# Reshaping a minibinder for CheW

The target is the chemotaxis protein CheW from Aquipuribacter, or possibly one domain of it: MPVEQLSAPPSGAATDRDTVQYCTFWVDDLYLGIDALMVQEVLRNPGITPVPLAPPAIRGLINLRGQIVTAVDLGARLGRTPTERRMNVVVRAAEGSVSLLVDRIADVVEVPRSGHEAVPTTLTGVARGQLSATCPLADSLLLILDVARVTAVRPEGEGSR

The starting design is an 83-residue minibinder: NRKEIKKLIEKIYKRYKKASDDSEETLKELFKELLKILGESDDPELKEIFKFFKKLMKENPDNFRRILQIFINIFEFYFAANQ

The two are predicted to dock like this:
């Protein structure tokens, strides 16, 4: 069934300033989200061409209708063990589109502004630095990715915040 | 030879960051110079990089800035191991 809801659904009314729609997905046991407005599309098992000597998180390149898109292993970016991840969330980043490898796609979730919390101090490790917020939900904790950080290749901290 | 490559990558990176709008021709010439040095190197890893990017440029002639972006992202990391 081609499910239109695999990506951001159309907004029924103008987007409410008090809510954010998230495309959500899993990497290992992490439940993650990205603002649906930043998601271009989702790909299943695209052809990825490895790049020699690329950093560990850079799995290679995808040719998406003539556009070259860098494939980033989101699990590696989050400090997880490399593994085969077949789903790709293509996001619009500052310097062009980037594909994030993930395990599986989940629902689109709408979260009001009041449902966003800071990343808790008890969350430690490499993953903490890649998040901008958390959203407690009824049965889960949704971790909001900082898209700029997860799509960047350069080590952060040299001459910047 | 590696010092020359690192210096050229840093020069390209600085121009890419500062003047992305008005420097494409200069960036193309600098990148072509870099690829020439990589192709002339005796280091097999550098030749592999040269072969990959030469092929990528040939197959994607309209994608220079994206190819340059990919190169910078990979090689800035590779040569910045001391940071």
């Amino acid at each position: 069934m081609p499910v239109e809801q695999l990506s951001a659904p159309p907004s029924g009314a103008a987007t409410d300033r008090d809510t954010v729609q998230y495309c959500t997905f899993w990497v290992d046991d992490l439940y993650l989200g990205i603002d649906a407005l930043m998601v271009q599309e989702v790909l299943r098992n695209p052809g990825i061409t490895p790049v020699p000597l690329a950093p560990p998180a850079i799995r290679g390149l995808i040719n998406l209708r003539g556009q070259i898109v860098t494939a980033v292993d989101l699990g590696a970016r989050l400090g997880r063990t490399p593994t085969e991840r077949r789903m790709n969330v293509v996001v619009r980043a500052a310097e062009g589109s980037v594909s994030l490898l993930v395990d599986r796609i989940a629902d689109v979730v709408e979260v009001p502004r009041s449902g966003h919390e800071a990343v808790p101090t008890t969350l430690t490790g490499v993953a903490r630095g890649q998040l901008s917020a958390t959203c407690p939900l009824a049965d889960s904790l949704l971790l909001i990715l900082d898209v700029a950080r997860v799509t960047a290749v350069r080590p952060e901290g040299e001459g910047s915040r | 030879n590696r010092k020359e490559i690192k210096k050229l990558i840093e020069k390209i990176y600085k121009r890419y960051k500062k003047a992305s709008d008005d420097s494409e021709e200069t960036l193309k010439e600098l990148f072509k110079e870099l690829l020439k040095i990589l192709g002339e190197s005796d280091d097999p890893e550098l030749k592999e990089i040269f072969k990959f990017f030469k092929k990528l440029m040939k197959e994607n002639p309209d994608n220079f800035r994206r190819i340059l972006q990919i190169f910078i992202n990979i090689f800035e990391f590779y040569f910045a191991a001391n940071q």

The site on CheW combines a greasy loop (Val51 to Pro56), a strand surface bearing Leu61 and Ile68, and charged loop residues Glu95 and Arg154. The binder meets it mainly with helices 3 and 4 and their connecting loop. All structures and outcomes here are computed, not measured. Each mutant is compared with the reference, the best design so far.

## 1. Positions 17 and 63

Arginine in place of both Lys17 and Asn63 leaves predicted binding about the same. Arg17, on helix 1, gains a salt bridge to target Glu158, and Arg63, in the loop, hydrogen-bonds to the backbone of target Gly66. These bonds may only repay the cost of displacing water.

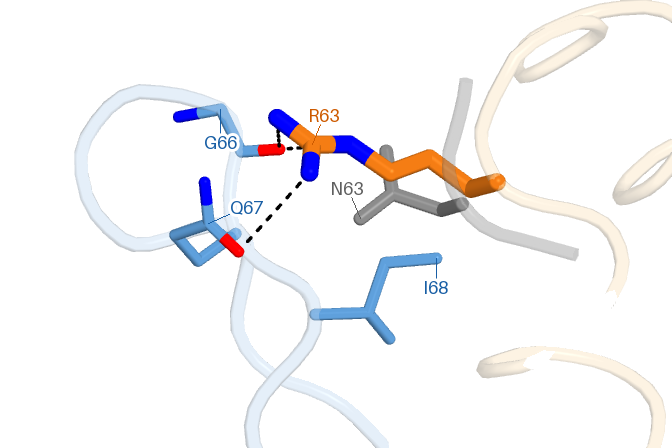
Arginine in place of Asn63 near target Gly66 and Ile68, with the old side chain gray, the new one orange and target residues blue. These views use one predicted model apiece and draw its polar contacts as dashes; a bond that most other predictions lack is treated as absent in the text.

## 2. Positions 48 and 73

Arginine in place of Glu48, with aspartate in place of Asn73, is predicted to strengthen binding. They keep their respective contacts with target Pro52 and Val153, while hydrogen bonds shift elsewhere. Aspartate may suit the nearby positive charge of target Arg154, though either substitution could be responsible. Both carry forward.

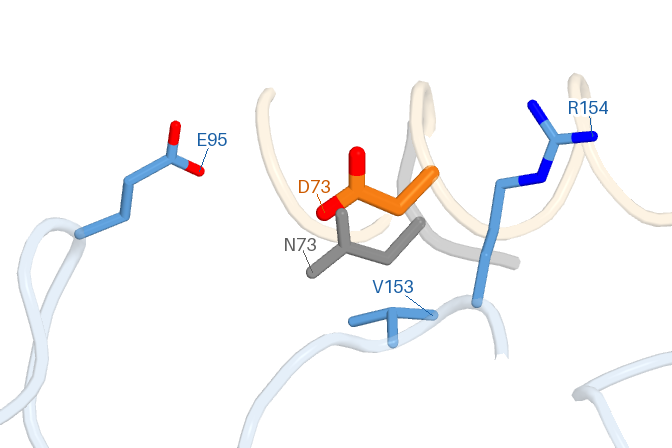
Aspartate in place of Asn73, near target Val153 and Arg154.

## 3. Positions 66 and 69

Valine in place of Arg66 and lysine in place of Gln69, both on helix 4, make little predicted difference. Valine touches target Ile68 but gives up arginine's hydrogen bonds, and lysine leaves target Glu95. Binder Tyr16 now bonds to that glutamate, perhaps compensating.

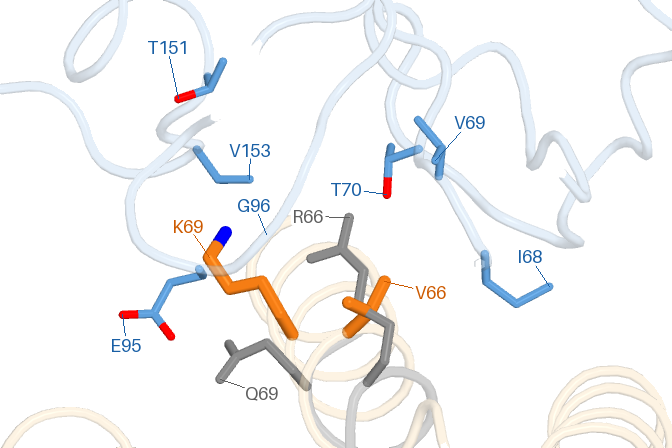
Valine in place of Arg66 and lysine in place of Gln69, near target Ile68, Glu95 and Val153.

## 4. Positions 63 and 76

With methionine in place of Asn63 and glutamine in place of Glu76, predicted binding holds steady. Methionine trades a backbone hydrogen bond for contact with target Gln67. On helix 4, a salt bridge to target Arg154 becomes a hydrogen bond, suggesting that this charge pair is dispensable.

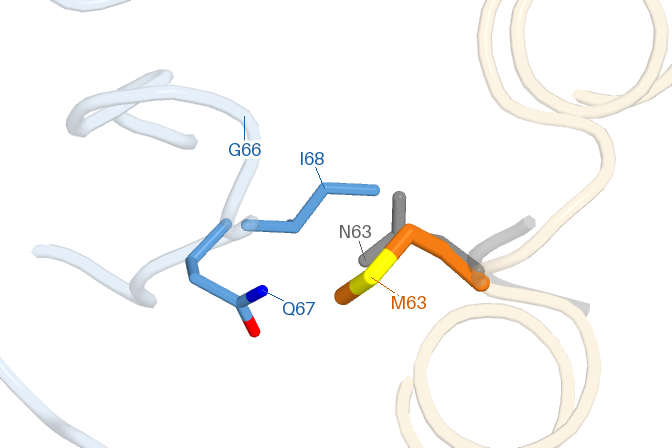
Methionine in place of Asn63, near target Gln67 and Ile68.

## 5. Positions 56 and 63

Tyrosine in place of Leu56 and glutamine in place of Asn63 are together expected to help. Tyrosine, on helix 3, covers target Leu61 and Ile68 with a broader side chain. Glutamine moves the loop's backbone bond from target Gly66 to Ile68. Either may improve the fit against the strands, and the pair joins the reference.

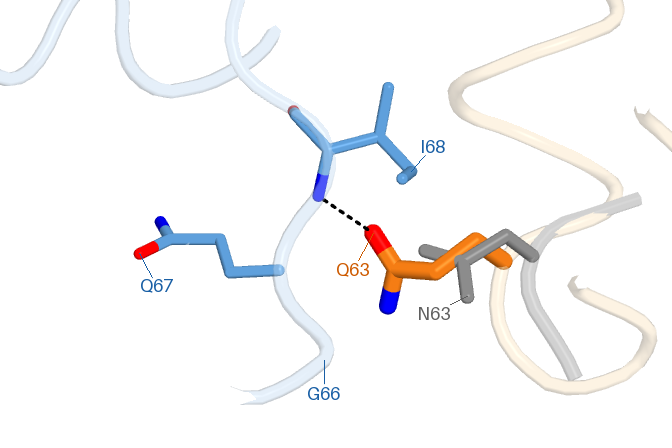
Glutamine in place of Asn63, near target Gly66 and Ile68.

## 6. Positions 48 and 66

The mutant with valine in place of Arg48 and leucine in place of Arg66 is predicted to bind far worse. Valine still meets target Pro52, but leucine cannot bond to the backbone of target Ile68, Glu95 and Ser97. Mutant 3 tolerates a similar loss while gaining binder Tyr16's hydrogen bond; here that bond disappears too, which may matter.

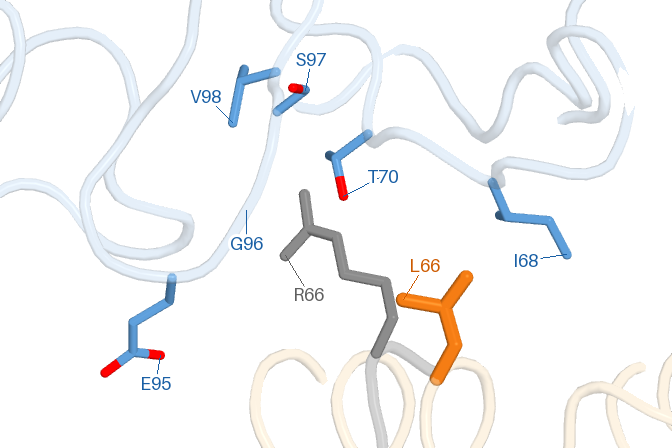
Leucine in place of Arg66, near target Ile68, Glu95 and Ser97.

## 7. Positions 45 and 66

Valine in place of Glu45, alongside leucine in place of Arg66, is expected to hurt badly. In the reference, Glu45 on helix 3 rests against target Leu53 and Arg66 bonds to the target backbone. The mutant cannot be placed reliably on CheW, so its contacts are unknown.

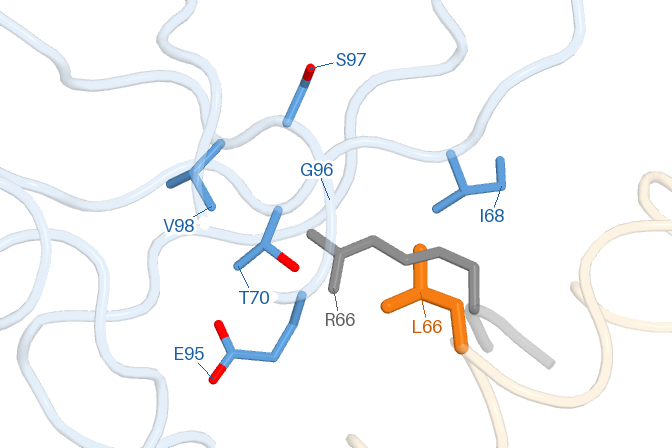
Leucine in place of Arg66, with target Ile68, Thr70 and Glu95.

## 8. Positions 16 and 73

Phenylalanine in place of Tyr16 and glycine in place of Asp73 are predicted to be roughly neutral. Removing the hydroxyl ends the bond to target Glu95, and glycine only grazes target Val153. Neither contact appears essential in this reference.

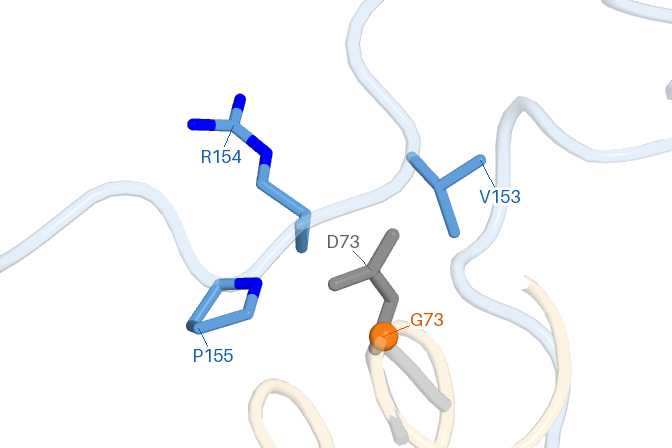
Glycine in place of Asp73, near target Val153 and Arg154.

## 9. Positions 53 and 70

Leucine in place of both Phe53 and Ile70 is predicted to weaken binding. Position 53, on helix 3, loses target Val51. Position 70, on helix 4, keeps target Leu61 but shifts from target Thr70 to Val153. Both remain hydrophobic, so shape probably matters.

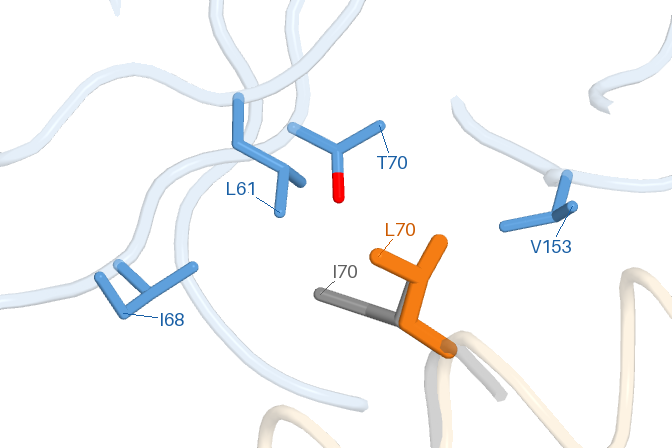
Leucine in place of Ile70, near target Leu61, Thr70 and Val153.

## 10. Positions 49 and 67

With tryptophan in place of Ile49 and tyrosine in place of Ile67, the design is predicted to bind much worse. Tryptophan keeps target Leu53 and adds a backbone bond to target Pro52, while tyrosine stays on target Ile68. However, binder Phe53 and Asn60 lose contacts, suggesting that the bulky rings disturb neighboring packing.

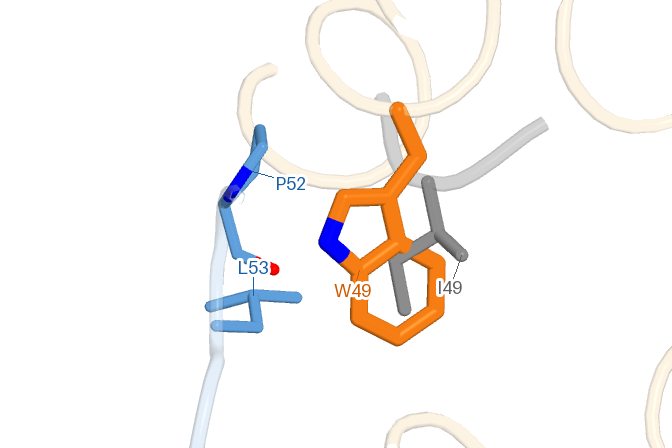
Tryptophan in place of Ile49, near target Pro52 and Leu53.

## 11. Positions 69 and 76

Lysine in place of Gln69, with leucine in place of Glu76, is predicted to strengthen binding. Lysine lies against the oppositely charged target Glu95. Leucine lies along target Arg154, which now forms a salt bridge with binder Asp73. Removing a competing glutamate may encourage that pairing, although the substitutions' effects cannot be separated. This becomes the reference.

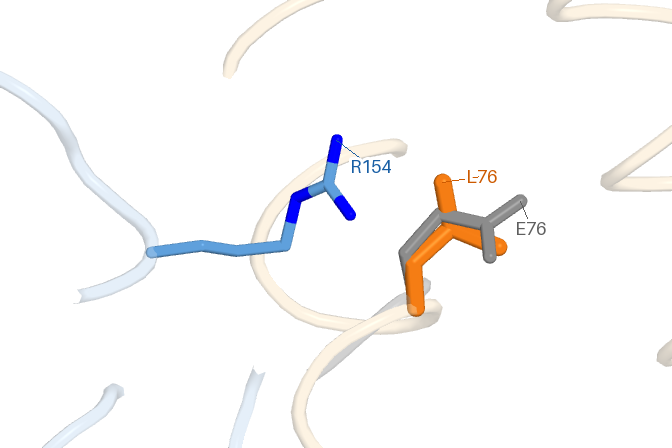
Leucine in place of Glu76, beside target Arg154.

## 12. Positions 69 and 73

Arginine in place of Lys69 and asparagine in place of Asp73 are expected to hurt. Arginine gains a salt bridge and a backbone bond with target Glu95, while asparagine reduces the bridge with target Arg154 to a hydrogen bond. The lost charge pair may be the more valuable one.

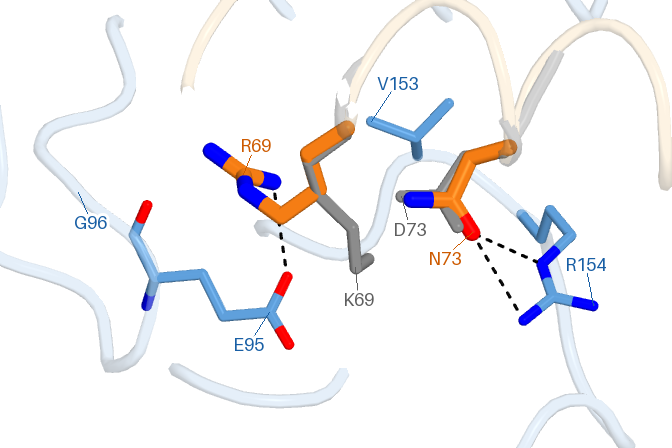
Asparagine in place of Asp73 and arginine in place of Lys69, near target Glu95 and Arg154.

## 13. Positions 20 and 77

Lysine in place of Ser20 and tyrosine in place of Phe77 leave predicted binding essentially unchanged. Loop position 20 makes no lasting target contact either way. On helix 4, both rings touch target Pro55, Pro56, Arg154 and Pro155, so the hydroxyl seems to add little.

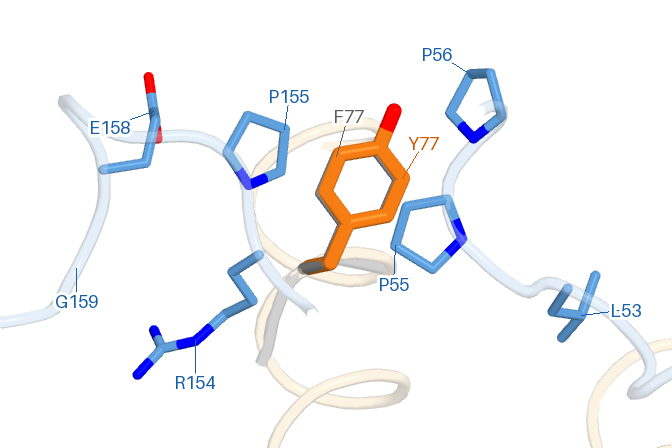
Tyrosine in place of Phe77, near target Pro55, Pro56, Arg154 and Pro155.

## 14. Positions 56 and 66

A mutant with leucine in place of Tyr56 and lysine in place of Arg66 is predicted to match the reference closely. Leucine covers the same target residues as tyrosine. Lysine keeps the backbone bond to target Ile68 but loses that to target Ser97, apparently preserving enough of arginine's role.

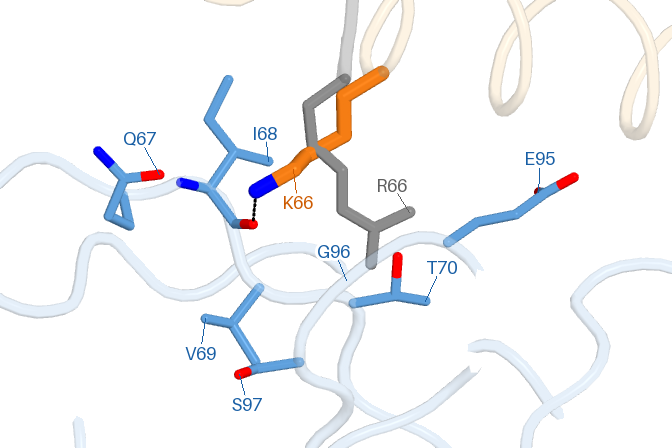
Lysine in place of Arg66, near target Ile68 and Ser97.

## 15. Positions 45 and 73

Valine in place of Glu45 and tyrosine in place of Asp73 are predicted to weaken binding sharply. The substitutions replace a side chain touching target Leu53 and remove the charge paired with target Arg154. No trustworthy arrangement of the complex emerges, leaving the cause uncertain.

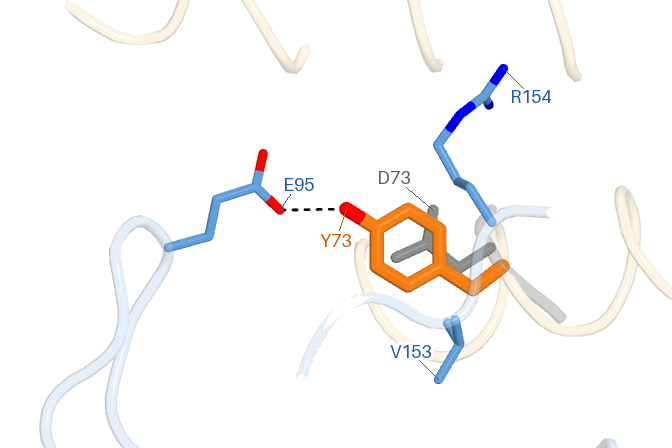
Tyrosine in place of Asp73, with target Glu95, Val153 and Arg154.

## 16. Positions 69 and 73

Isoleucine in place of Lys69, with threonine in place of Asp73, is expected to hurt greatly. The new side chains only brush target Glu95 and Val153, and the bridge to target Arg154 is gone. Both also branch close to the backbone, which may destabilize helix 4.

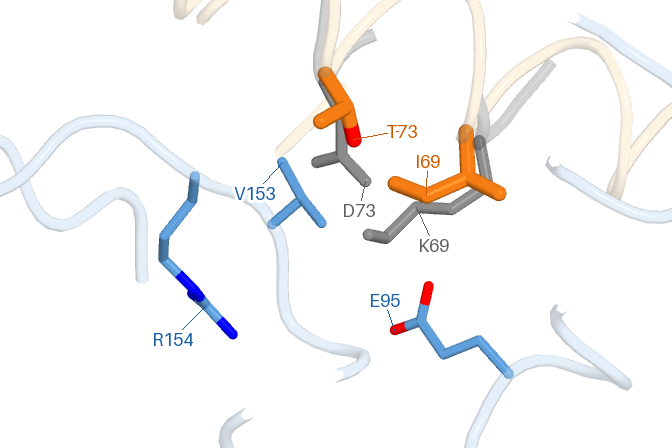
Threonine in place of Asp73 and isoleucine in place of Lys69, near target Glu95, Val153 and Arg154.

## 17. Positions 66 and 73

With leucine in place of Arg66 and tyrosine in place of Asp73, the binder is predicted to bind far worse. Tyrosine reaches further, adding target Pro55, Ile58 and Pro155 and a backbone bond to target Arg154. That apparently cannot offset losing Asp73's salt bridge and Arg66's hydrogen bonds.

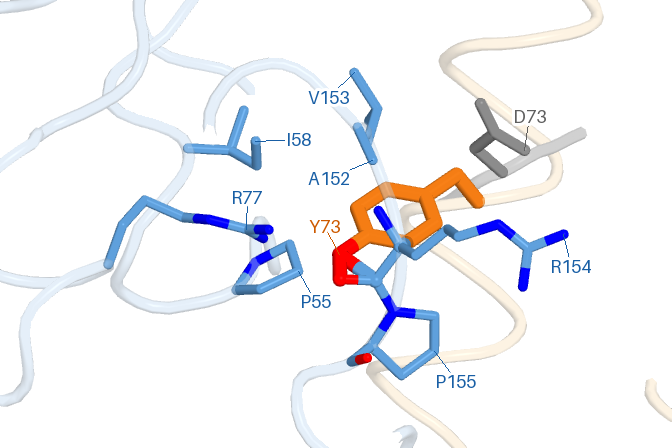
Tyrosine in place of Asp73, near target Pro55, Ile58, Arg154 and Pro155.

## What CheW wants from a binder

The best design is mutant 11, predicted to bind far better than the start: NRKEIKKLIEKIYKRYKKASDDSEETLKELFKELLKILGESDDPELKRIFKFFKKYMKENPDQFRRILKIFIDIFLFYFAANQ

It carries Arg48, Tyr56, Gln63, Lys69, Asp73 and Leu76, all acquired in pairs.

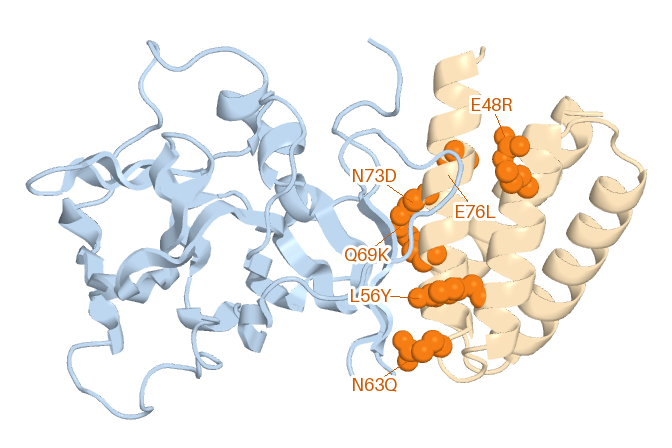
The final complex, with the target pale blue, the binder pale orange and side chains that differ from the start as orange spheres.

The predictions favor a closely fitted hydrophobic face. Binder Ile49, Phe52, Phe53, Ile74 and Tyr78 cover the target loop around Val51 and Leu53, while binder Tyr56, Ile67 and Ile70 cover the strands. Position 56 also accepts leucine, and either phenylalanine or tyrosine at 77 suits the target's prolines.

Around that face, they favor long hydrogen-bond donors for the target backbone at Ile68: glutamine at binder position 63, and arginine or lysine at 66. They also favor binder Lys69 beside target Glu95, and binder Asp73 with Leu76 beside target Arg154.

The predictions argue against large rings at 49 and 67 together, leucines at 53 and 70 together, and the combinations containing Val45, Leu66, Tyr73 or Thr73. These warnings come from paired substitutions and may depend on context, since earlier references tolerate Val66 and Gly73. Extra contacts alone do not ensure better predicted binding.